# A nanobody against cytidine deaminase, change by change

The target, cytidine deaminase: MATTDLIELAIETSKQAYVPYSHFPVGAVLVAKDGNIYTGVNIENASYPLTNCGERTAIFKAVSEGQREFSELIVYGQTEKPISPCGACRQVMVEFFEQDLKVTLVAKDKSTVEMTVGELLPYSFTDLN

The starting nanobody: QVQLVESGGGLVQAGDSLRLACAASGITLSTYLVGWFRQAPGKEREYIARIDSKDNSPYYADSVKGRYTISRDNAKNTAYLQMNSLKPEDTANYYCAALRVLKDSSPGYYKMYWGQGTQVTVSS

In silico complex, binder last:
């Protein structure tokens, strides 16, 4: 279960979101196994397929800096129930995360659901053959 | 100047207990998330425990759950890691770290401080 401090970091992180089109800010906190922390927000584009979600922003930041091993991801959105990551973000998670990595999904009232990466995208496409 | 100083490490036998301390100066540790990490020879640093700043709820990695207990004493500005039933694979350099989210500055901003580490060696 994610600590309240990391949930608060995800909430504060979301305030930097670039969301002029949806007005729906998302904040993500990615914790590496060495303790390094990577924050991410959704960054929208007028061409919506070019929009990058908060989860992917945090993941790509960490990976571009050489991180490969992670312990948890926290995702916050101003939703009534704990935020649901989109399918593209789930696919990016399975590329870089262990199946048992814990993802904490946080609603606007700070209620949470904890799921593993494997639960978020079961029977995932992970190999090209 | 901010310092976190770990102490309480040493050489012990398998099955023994140790208590590590992380004493802080230059910050009020009660407002910080405190974490414990370890790095075994030739391995990456591992996040093993943390204690929340608001309600002191703990988290433990599966590798140490049930054997380690994190706590803090705000009057002494110190956090502790009680390690029981030690095994040779617990041999590592142990670090504490402290993190605080900064509100009303750049959103997503935080301060994080690291200690220098204390060595724990568990012989069989």
């Amino acid at each position: 279960m994610a600590t309240t401090d990391l949930i608060e970091l995800a909430i504060e992180t979301s305030k930097q979101a670039y969301v002029p089109y949806s007005h729906f800010p998302v904040g993500a906190v990615l914790v590496a196994k060495d303790g390094n922390i990577y924050t991410g927000v959704n960054i929208e584009n007028a061409s919506y397929p070019l929009t990058n979600c908060g989860e992917r922003t945090a993941i790509f930041k960490a990976v571009s800096e050489g991180q490969r091993e992670f312990s948890e991801l926290i995702v916050y959105g101003q939703t009534e129930k704990p935020i649901s990551p989109c399918g593209a973000c789930r696919q990016v998670m399975v590329e870089f995360f262990e199946q048992d990595l814990k993802v904490t999904l946080v609603a606007k009232d700070k209620s949470t659901v904890e799921m593993t990466v494997g639960e978020l995208l079961p029977y995932s496409f992970t190999d090209l053959n | 100047q901010v310092q976190l100083v770990e102490s309480g490490g040493g050489l012990v036998q398998a099955g023994d207990s140790l208590r590590l301390a992380c004493a802080a100066s230059g910050i009020t540790l009660s407002t910080y998330l405190v974490g414990w990490f370890r790095q075994a020879p030739g391995k990456e640093r591992e996040y093993i425990a943390r204690i929340d700043s608001k309600d002191n709820s703990p988290y433990y990695a599966d590798s140490v759950k049930g054997r380690y207990t994190i706590s803090r004493d705000n009057a002494k500005n110190t956090a502790y890691l009680q390690m029981n039933s030690l095994k040779p694979e617990d041999t590592a350099n142990y670090y504490c770290a402290a993190l605080r989210v900064l509100k009303d500055s750049s959103p997503g901003y935080y301060k994080m401080y690291w200690g220098q580490g204390t060595q724990v060696t568990v012989s069989s």

The site combined the target's N-terminal helix, bearing acidic Asp5, Glu8 and Glu12 beside hydrophobic Leu6 and Leu9, with a loop and strand running from Lys33 to Thr39. The binder's CDR1 and CDR2 loops met the start of the helix, CDR3 spanned helix and strand, and the framework lay against the target's loop. Numbering is sequential along each chain, without an antibody scheme.

All structures and binding effects here were computed, not measured. Each mutant was built on the best design so far, called the template. Changed residues always belong to the binder, and the partners they touch to the target.

## The target's loop and the start of its helix

The first mutant changed leucine 99 to methionine and methionine 112 to threonine, both in CDR3. The old residues only grazed target Ile37 and Gly35, respectively. Predicted binding was about the same, and the template stayed. Met99 brushed Leu6 and Ile37, while Thr112 found no lasting partner, so the swaps apparently involved only marginal contacts.

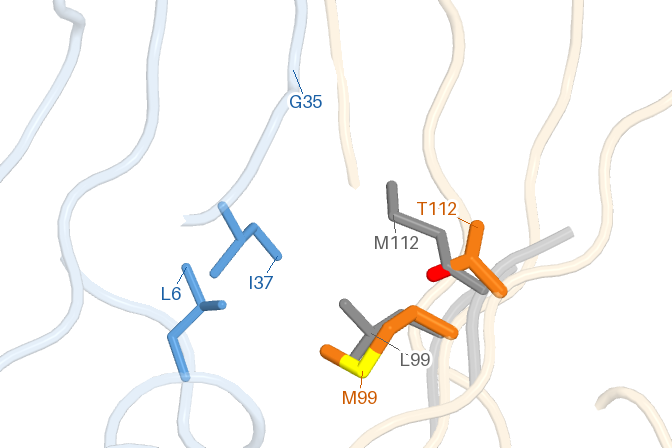
Leucine 99 to methionine and methionine 112 to threonine near target Leu6, Gly35 and Ile37, with old side chains gray, new ones orange and target residues blue. Throughout, dashed lines are the polar contacts of just the one model drawn; some don't hold up in repeat predictions, and the text doesn't count them.

Next came aspartate 52 to glutamate, in CDR2, with methionine 112 to glutamine. Asp52 had rested on target Thr3 and Thr4 and hydrogen-bonded to the backbone of Thr4 and Asp5; Met112 had skimmed Gly35. This mutant was predicted to bind more strongly and became the template. Glu52 bonded to both the backbone and side chain of Thr4, and Gln112 to the Gly35 backbone. Either change may have outweighed the loss of binder Lys54's salt bridge to Asp5.

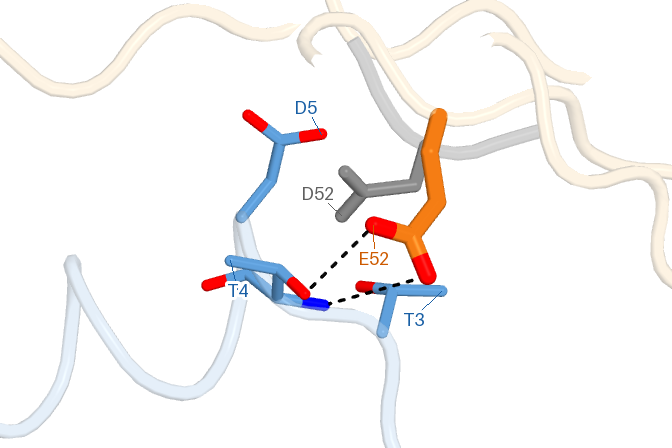
Aspartate 52 to glutamate beside target Thr3, Thr4 and Asp5.

Leucine 33 to threonine, in CDR1, was paired with tyrosine 109 to leucine, in CDR3. Leu33 had nestled against target Thr3, Asp5 and Leu6, and Tyr109 against Gln16. Computed binding went down sharply. No reliable pose emerged, so any cost of making position 33 smaller and polar remains a guess.

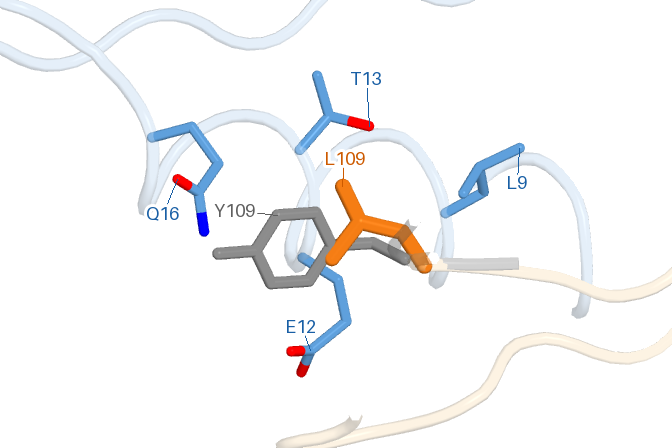
Tyrosine 109 to leucine near target Leu9, Glu12, Thr13 and Gln16.

Another mutant changed glutamate 52, aspartate 104 and glutamine 112 each to threonine. Glu52 had held target Thr4, and Gln112 Gly35, while Asp104 in CDR3 had a salt bridge to Lys15 and a bond from its backbone to Glu12. The model expected binding to fall steeply. The threonines kept none of these polar links, plausibly lacking the reach or charge, though the blame cannot be divided.

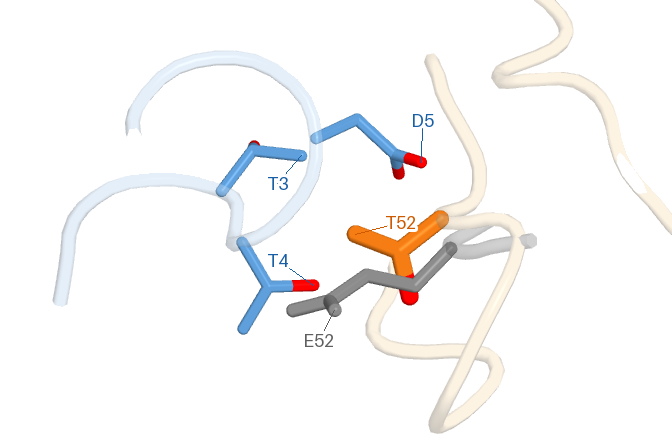
Glutamate 52 to threonine beside target Thr3, Thr4 and Asp5.

Serine 53 to histidine, in CDR2, came with glutamine 112 to alanine. Ser53 had hydrogen-bonded to target Asp5 through backbone and side chain, and Gln112 to Gly35. The prediction was a much looser binder, with no trustworthy pose. Histidine may have crowded Asp5, and alanine's side chain cannot hydrogen-bond.

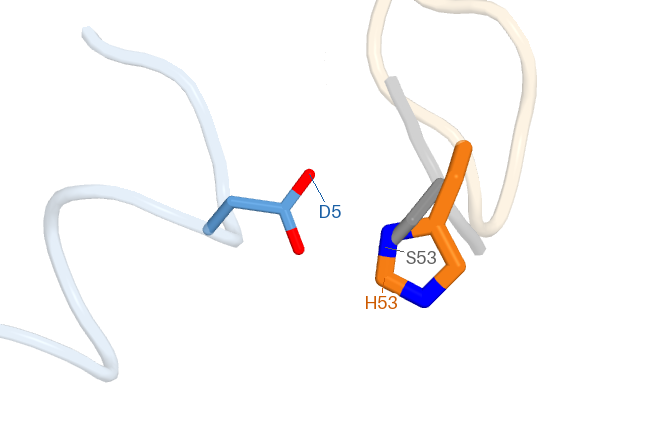
Serine 53 to histidine beside target Asp5.

## The edges of the site

Tyrosine 59 to serine altered a CDR2 residue that leaned on target Thr3. This mutant was predicted to outbind the template and replaced it. Ser59 made no persistent contact, but binder Arg50 regained a hydrogen bond to the target's Met1 backbone, seen in the starting design. Removing the ring perhaps let the target's N-terminus settle.

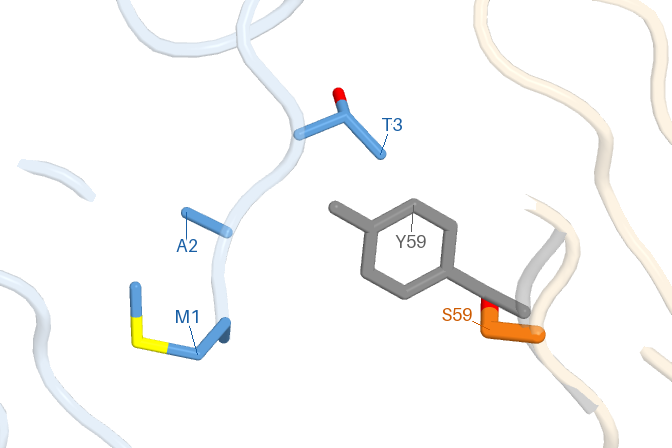
Tyrosine 59 to serine near target Met1, Ala2 and Thr3.

The next mutant combined asparagine 56 to glycine, in CDR2, with proline 107 to glutamate and tyrosine 109 to proline, in CDR3. Only Tyr109 had steady contacts, by now covering target Leu9, Glu12, Thr13 and Gln16 and bonding to Thr39. The result was a predicted improvement, and all three changes were kept. Pro109 touched just Leu9 and Glu12, but binder Leu99 now packed against target Ile37, and binder Tyr110 bonded to that residue's backbone. CDR3 may have seated better on the strand, though no single change can be credited.

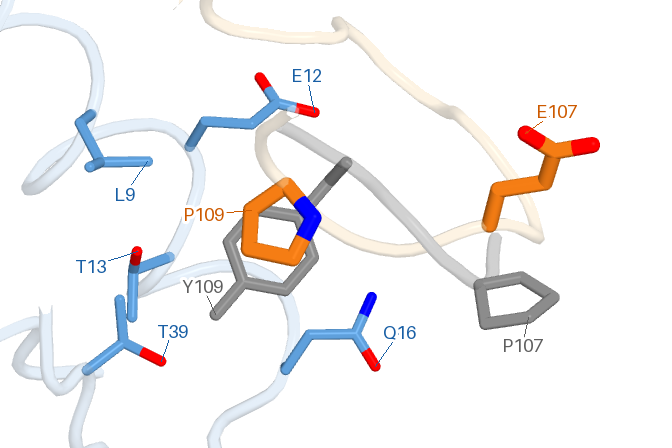
Tyrosine 109 to proline and proline 107 to glutamate, with target Leu9, Glu12, Gln16 and Thr39.

## CDR3 between helix and strand

Lysine 103 to tyrosine replaced a side chain lying against target Glu12. Evaluated by the model, this mutant bound more weakly than the template. Tyr103 hardly reached Glu12, binder Val101 lost its packing there, and binder Asp104 its backbone bond. The ring probably fitted along the helix less well than flexible lysine.

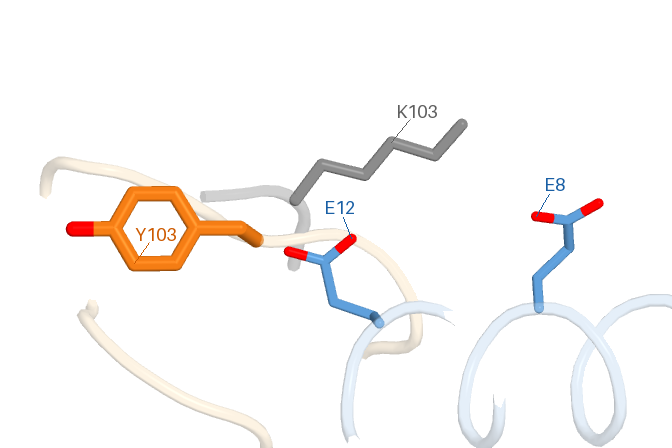
Lysine 103 to tyrosine near target Glu8 and Glu12.

Serine 53 to asparagine was tried with tyrosine 110 to leucine. Ser53 had gripped target Asp5, while Tyr110 covered Leu9, Ile37 and Thr39 and bonded to the Ile37 backbone. Predicted binding went down a long way. Asn53 still bonded to Asp5, but no longer through its backbone, and Leu110 lost Thr39 and the Ile37 bond. Both positions seemed to keep only part of their role.

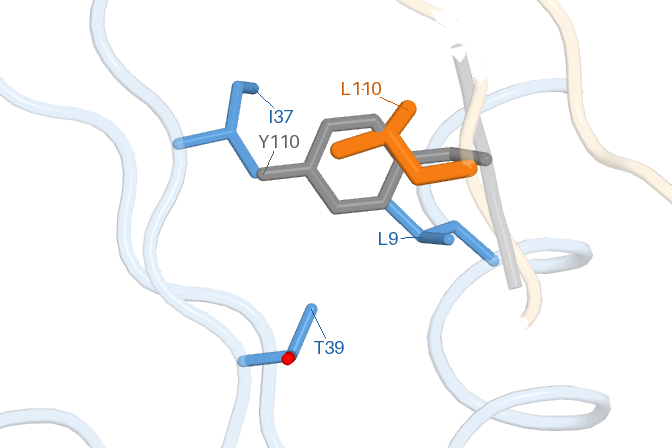
Tyrosine 110 to leucine against target Leu9, Ile37 and Thr39.

Valine 101 to proline accompanied glutamine 112 to threonine. Val101 had sat on target Glu8, Leu9 and Glu12, and Gln112 had bonded to Gly35. The model expected a large fall in binding and could not place the binder with confidence. Proline may have distorted CDR3, and threonine had missed Gly35 before.

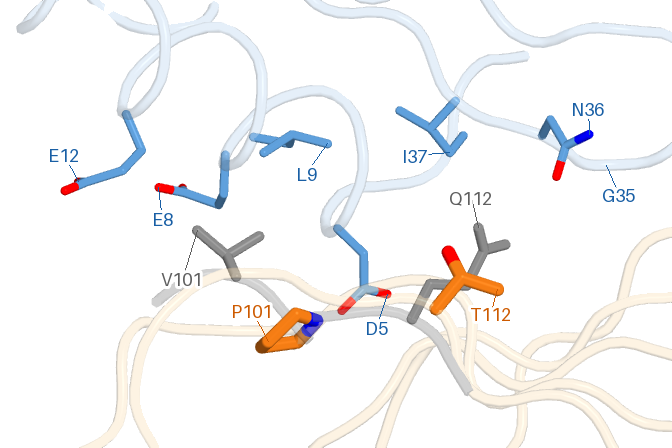
Valine 101 to proline and glutamine 112 to threonine, laid onto the template's pose near target Glu8, Leu9, Glu12 and Gly35.

Then came leucine 99 to valine, lysine 103 to isoleucine and glutamine 112 to asparagine, at residues touching target Ile37, Glu12 and Gly35, respectively. This binder was modelled as far looser than the template. Val99 kept its packing, but Ile103 only brushed Glu12, and Asn112 made no bond to Gly35, perhaps being too short. Binder Val101 and Asp104 again lost hold of Glu12, suggesting that Lys103 helped position its neighbors.

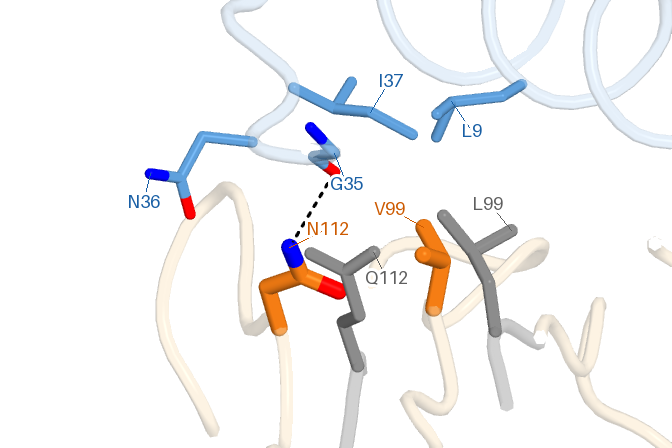
Glutamine 112 to asparagine and leucine 99 to valine near target Leu9, Gly35, Asn36 and Ile37.

## Along the acidic helix

Glutamate 52 to aspartate was combined with valine 101 to isoleucine. Glu52 had bonded to target Thr4, and Val101 had covered Glu8, Leu9 and Glu12. The mutant underperformed the template in predicted binding. Ile101 added Asp5 to its partners, and binder Lys54 recovered its salt bridge, but Asp52 traded the Thr4 side-chain bond for one to the Asp5 backbone. That trade, or isoleucine's bulk, may have cost more than the additions returned.

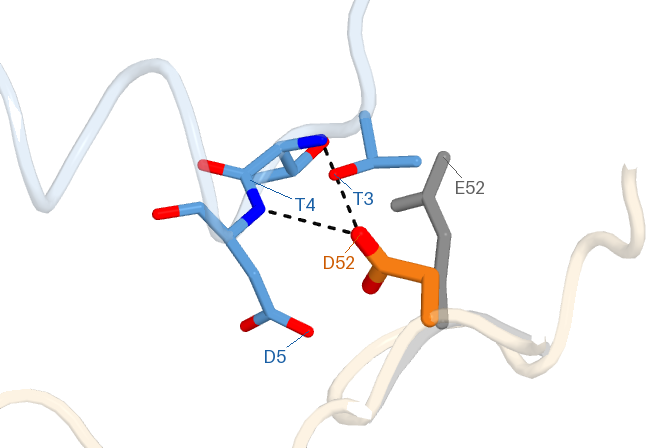
Glutamate 52 to aspartate beside target Thr3, Thr4 and Asp5.

A CDR3 mutant changed leucine 102 to arginine, aspartate 104 to serine and tyrosine 110 to phenylalanine. Leu102 had grazed target Glu12, Asp104 had held Glu12 and Lys15, and Tyr110 had bridged helix and strand. The prediction was a large regression. Arg102 formed a salt bridge with Asp5, but Ser104 had no stable partner and Phe110 touched only Leu9. Losing the aspartate's charge, the tyrosine's hydroxyl or both probably outweighed the new bridge.

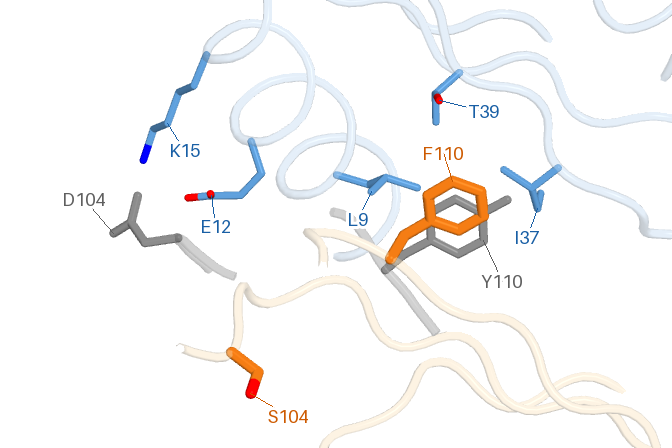
Tyrosine 110 to phenylalanine and aspartate 104 to serine, with target Leu9, Glu12, Lys15, Ile37 and Thr39.

Leucine 33 to methionine, serine 53 to tyrosine and aspartate 104 to glutamate came together. Leu33 had touched target Thr3, Asp5 and Leu6, Ser53 had bonded to Asp5, and Asp104 to Glu12 and Lys15. Computed binding dropped heavily. Glu104 preserved both links, whereas Met33 lost Thr3 and Tyr53 lost the side-chain bond to Asp5, making those two the likelier causes.

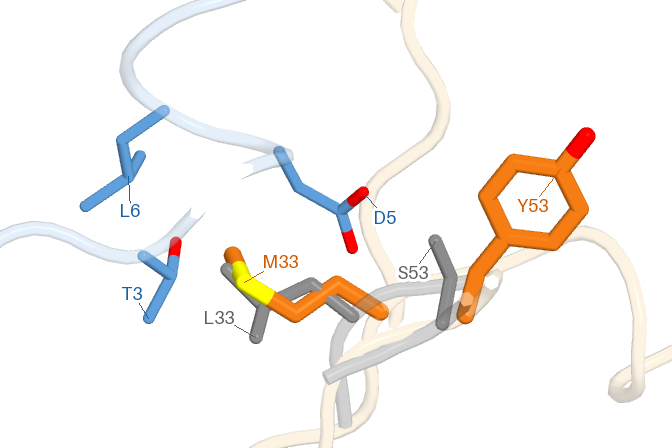
Leucine 33 to methionine and serine 53 to tyrosine near target Thr3, Asp5 and Leu6.

Leucine 99 to glycine and valine 101 to alanine were joined by glutamine 112 to aspartate. The old residues had met target Ile37, the helix around Leu9, and Gly35, respectively. Binding was expected to fall greatly, and no dependable pose was found. The smaller side chains presumably gave up hydrophobic packing, and a charged aspartate cannot donate a hydrogen bond as glutamine can.

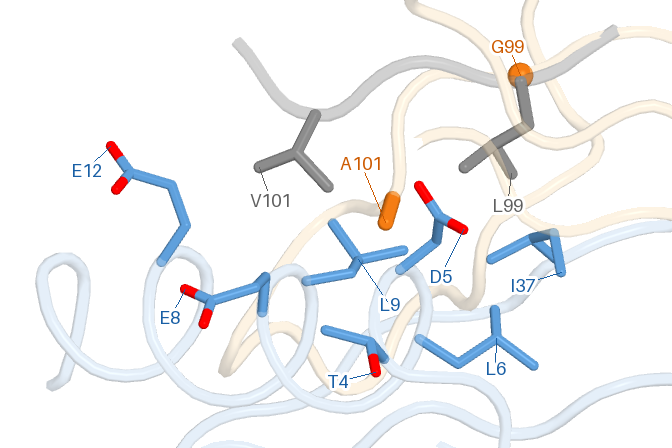
Valine 101 to alanine and leucine 99 to glycine, laid onto the template's pose near target Leu6, Glu8, Leu9, Glu12 and Ile37.

## CDR2 and CDR3 across the site

Glutamate 52 to arginine was paired with proline 109 to leucine. Glu52 had bonded to target Thr4, and Pro109 had rested on Leu9 and Glu12. The prediction pointed to a looser binder. Arg52 touched Thr3 and Thr4 without hydrogen bonds or a salt bridge to nearby Asp5, and Leu109 left Leu9 for Thr13, Gln16 and Thr39. Bonding at the helix start may matter more than relieving like charges, although either change could be responsible.

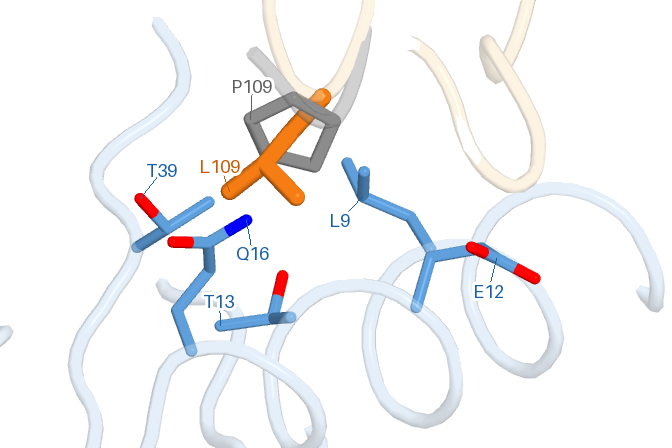
Proline 109 to leucine near target Leu9, Glu12, Thr13, Gln16 and Thr39.

Valine 101 to asparagine, proline 109 to histidine and tyrosine 110 to methionine changed residues that all touched target Leu9. This mutant was predicted to fall far short of the template. Its pose was too uncertain to read, but the hydrophobic cover over Leu9 may have come apart.

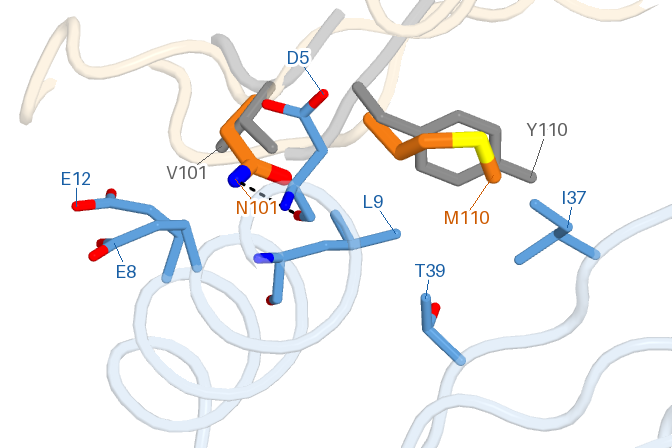
Tyrosine 110 to methionine and valine 101 to asparagine, with target Glu8, Leu9, Glu12, Ile37 and Thr39.

Arginine 50 to glutamine, in CDR2, came with aspartate 104 to tyrosine. Arg50 had contacted target Met1 and Thr3 and formed a salt bridge with Glu72, as Asp104 had with Lys15. Predicted binding regressed severely. The pose shifted: Gln50 had no steady partner, while Tyr104 lay against Phe24, Val26 and Ile83 and bonded to Glu55, outside the original site. The lost salt bridges may have helped orient the binder.

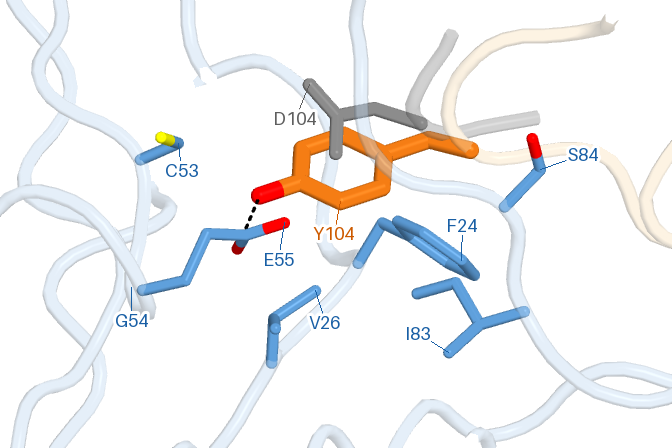
Aspartate 104 to tyrosine, with the old binder laid onto the new pose near target Phe24, Val26, Glu55 and Ile83.

## The whole interface

The best design carried aspartate 52 to glutamate, asparagine 56 to glycine, tyrosine 59 to serine, proline 107 to glutamate, tyrosine 109 to proline and methionine 112 to glutamine. It was predicted to bind far better than the start, with a confidently modelled interface.

Its sequence: QVQLVESGGGLVQAGDSLRLACAASGITLSTYLVGWFRQAPGKEREYIARIESKDGSPSYADSVKGRYTISRDNAKNTAYLQMNSLKPEDTANYYCAALRVLKDSSEGPYKQYWGQGTQVTVSS

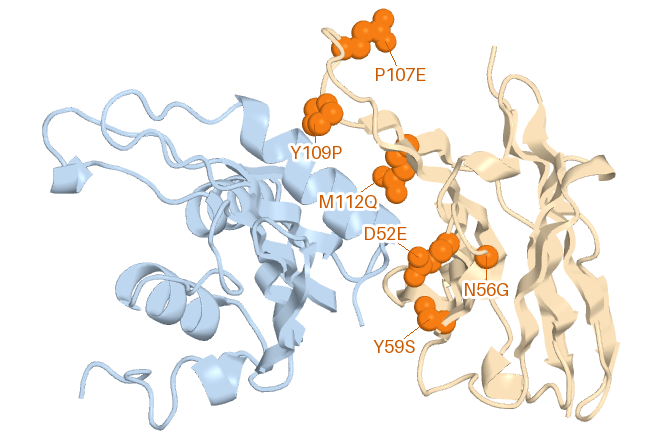
The final complex, with the target pale blue, the binder pale orange and side chains that differ from the start as orange spheres.

At the start of the target's helix, the predictions favor leucine at binder position 33, glutamate at 52 to bond with Thr4, and a small serine at 53 to hold Asp5. Over target Leu9 and Ile37, they favor hydrophobic cover from binder Leu99, Val101, Pro109 and Tyr110, hydroxyl included. Around that core, they favor a glutamine at 112 that reaches target Gly35, a lysine at 103 along target Glu12, and binder Arg50 and Asp104 opposite target Glu72 and Lys15.

The predictions argue against rings at binder positions 53, 59 and 103, against shortening side chains that reach hydrogen-bond partners, and against judging a change by added contacts alone. Only positions 59 and 103 were changed in isolation, so the other preferences are inferences from combined changes.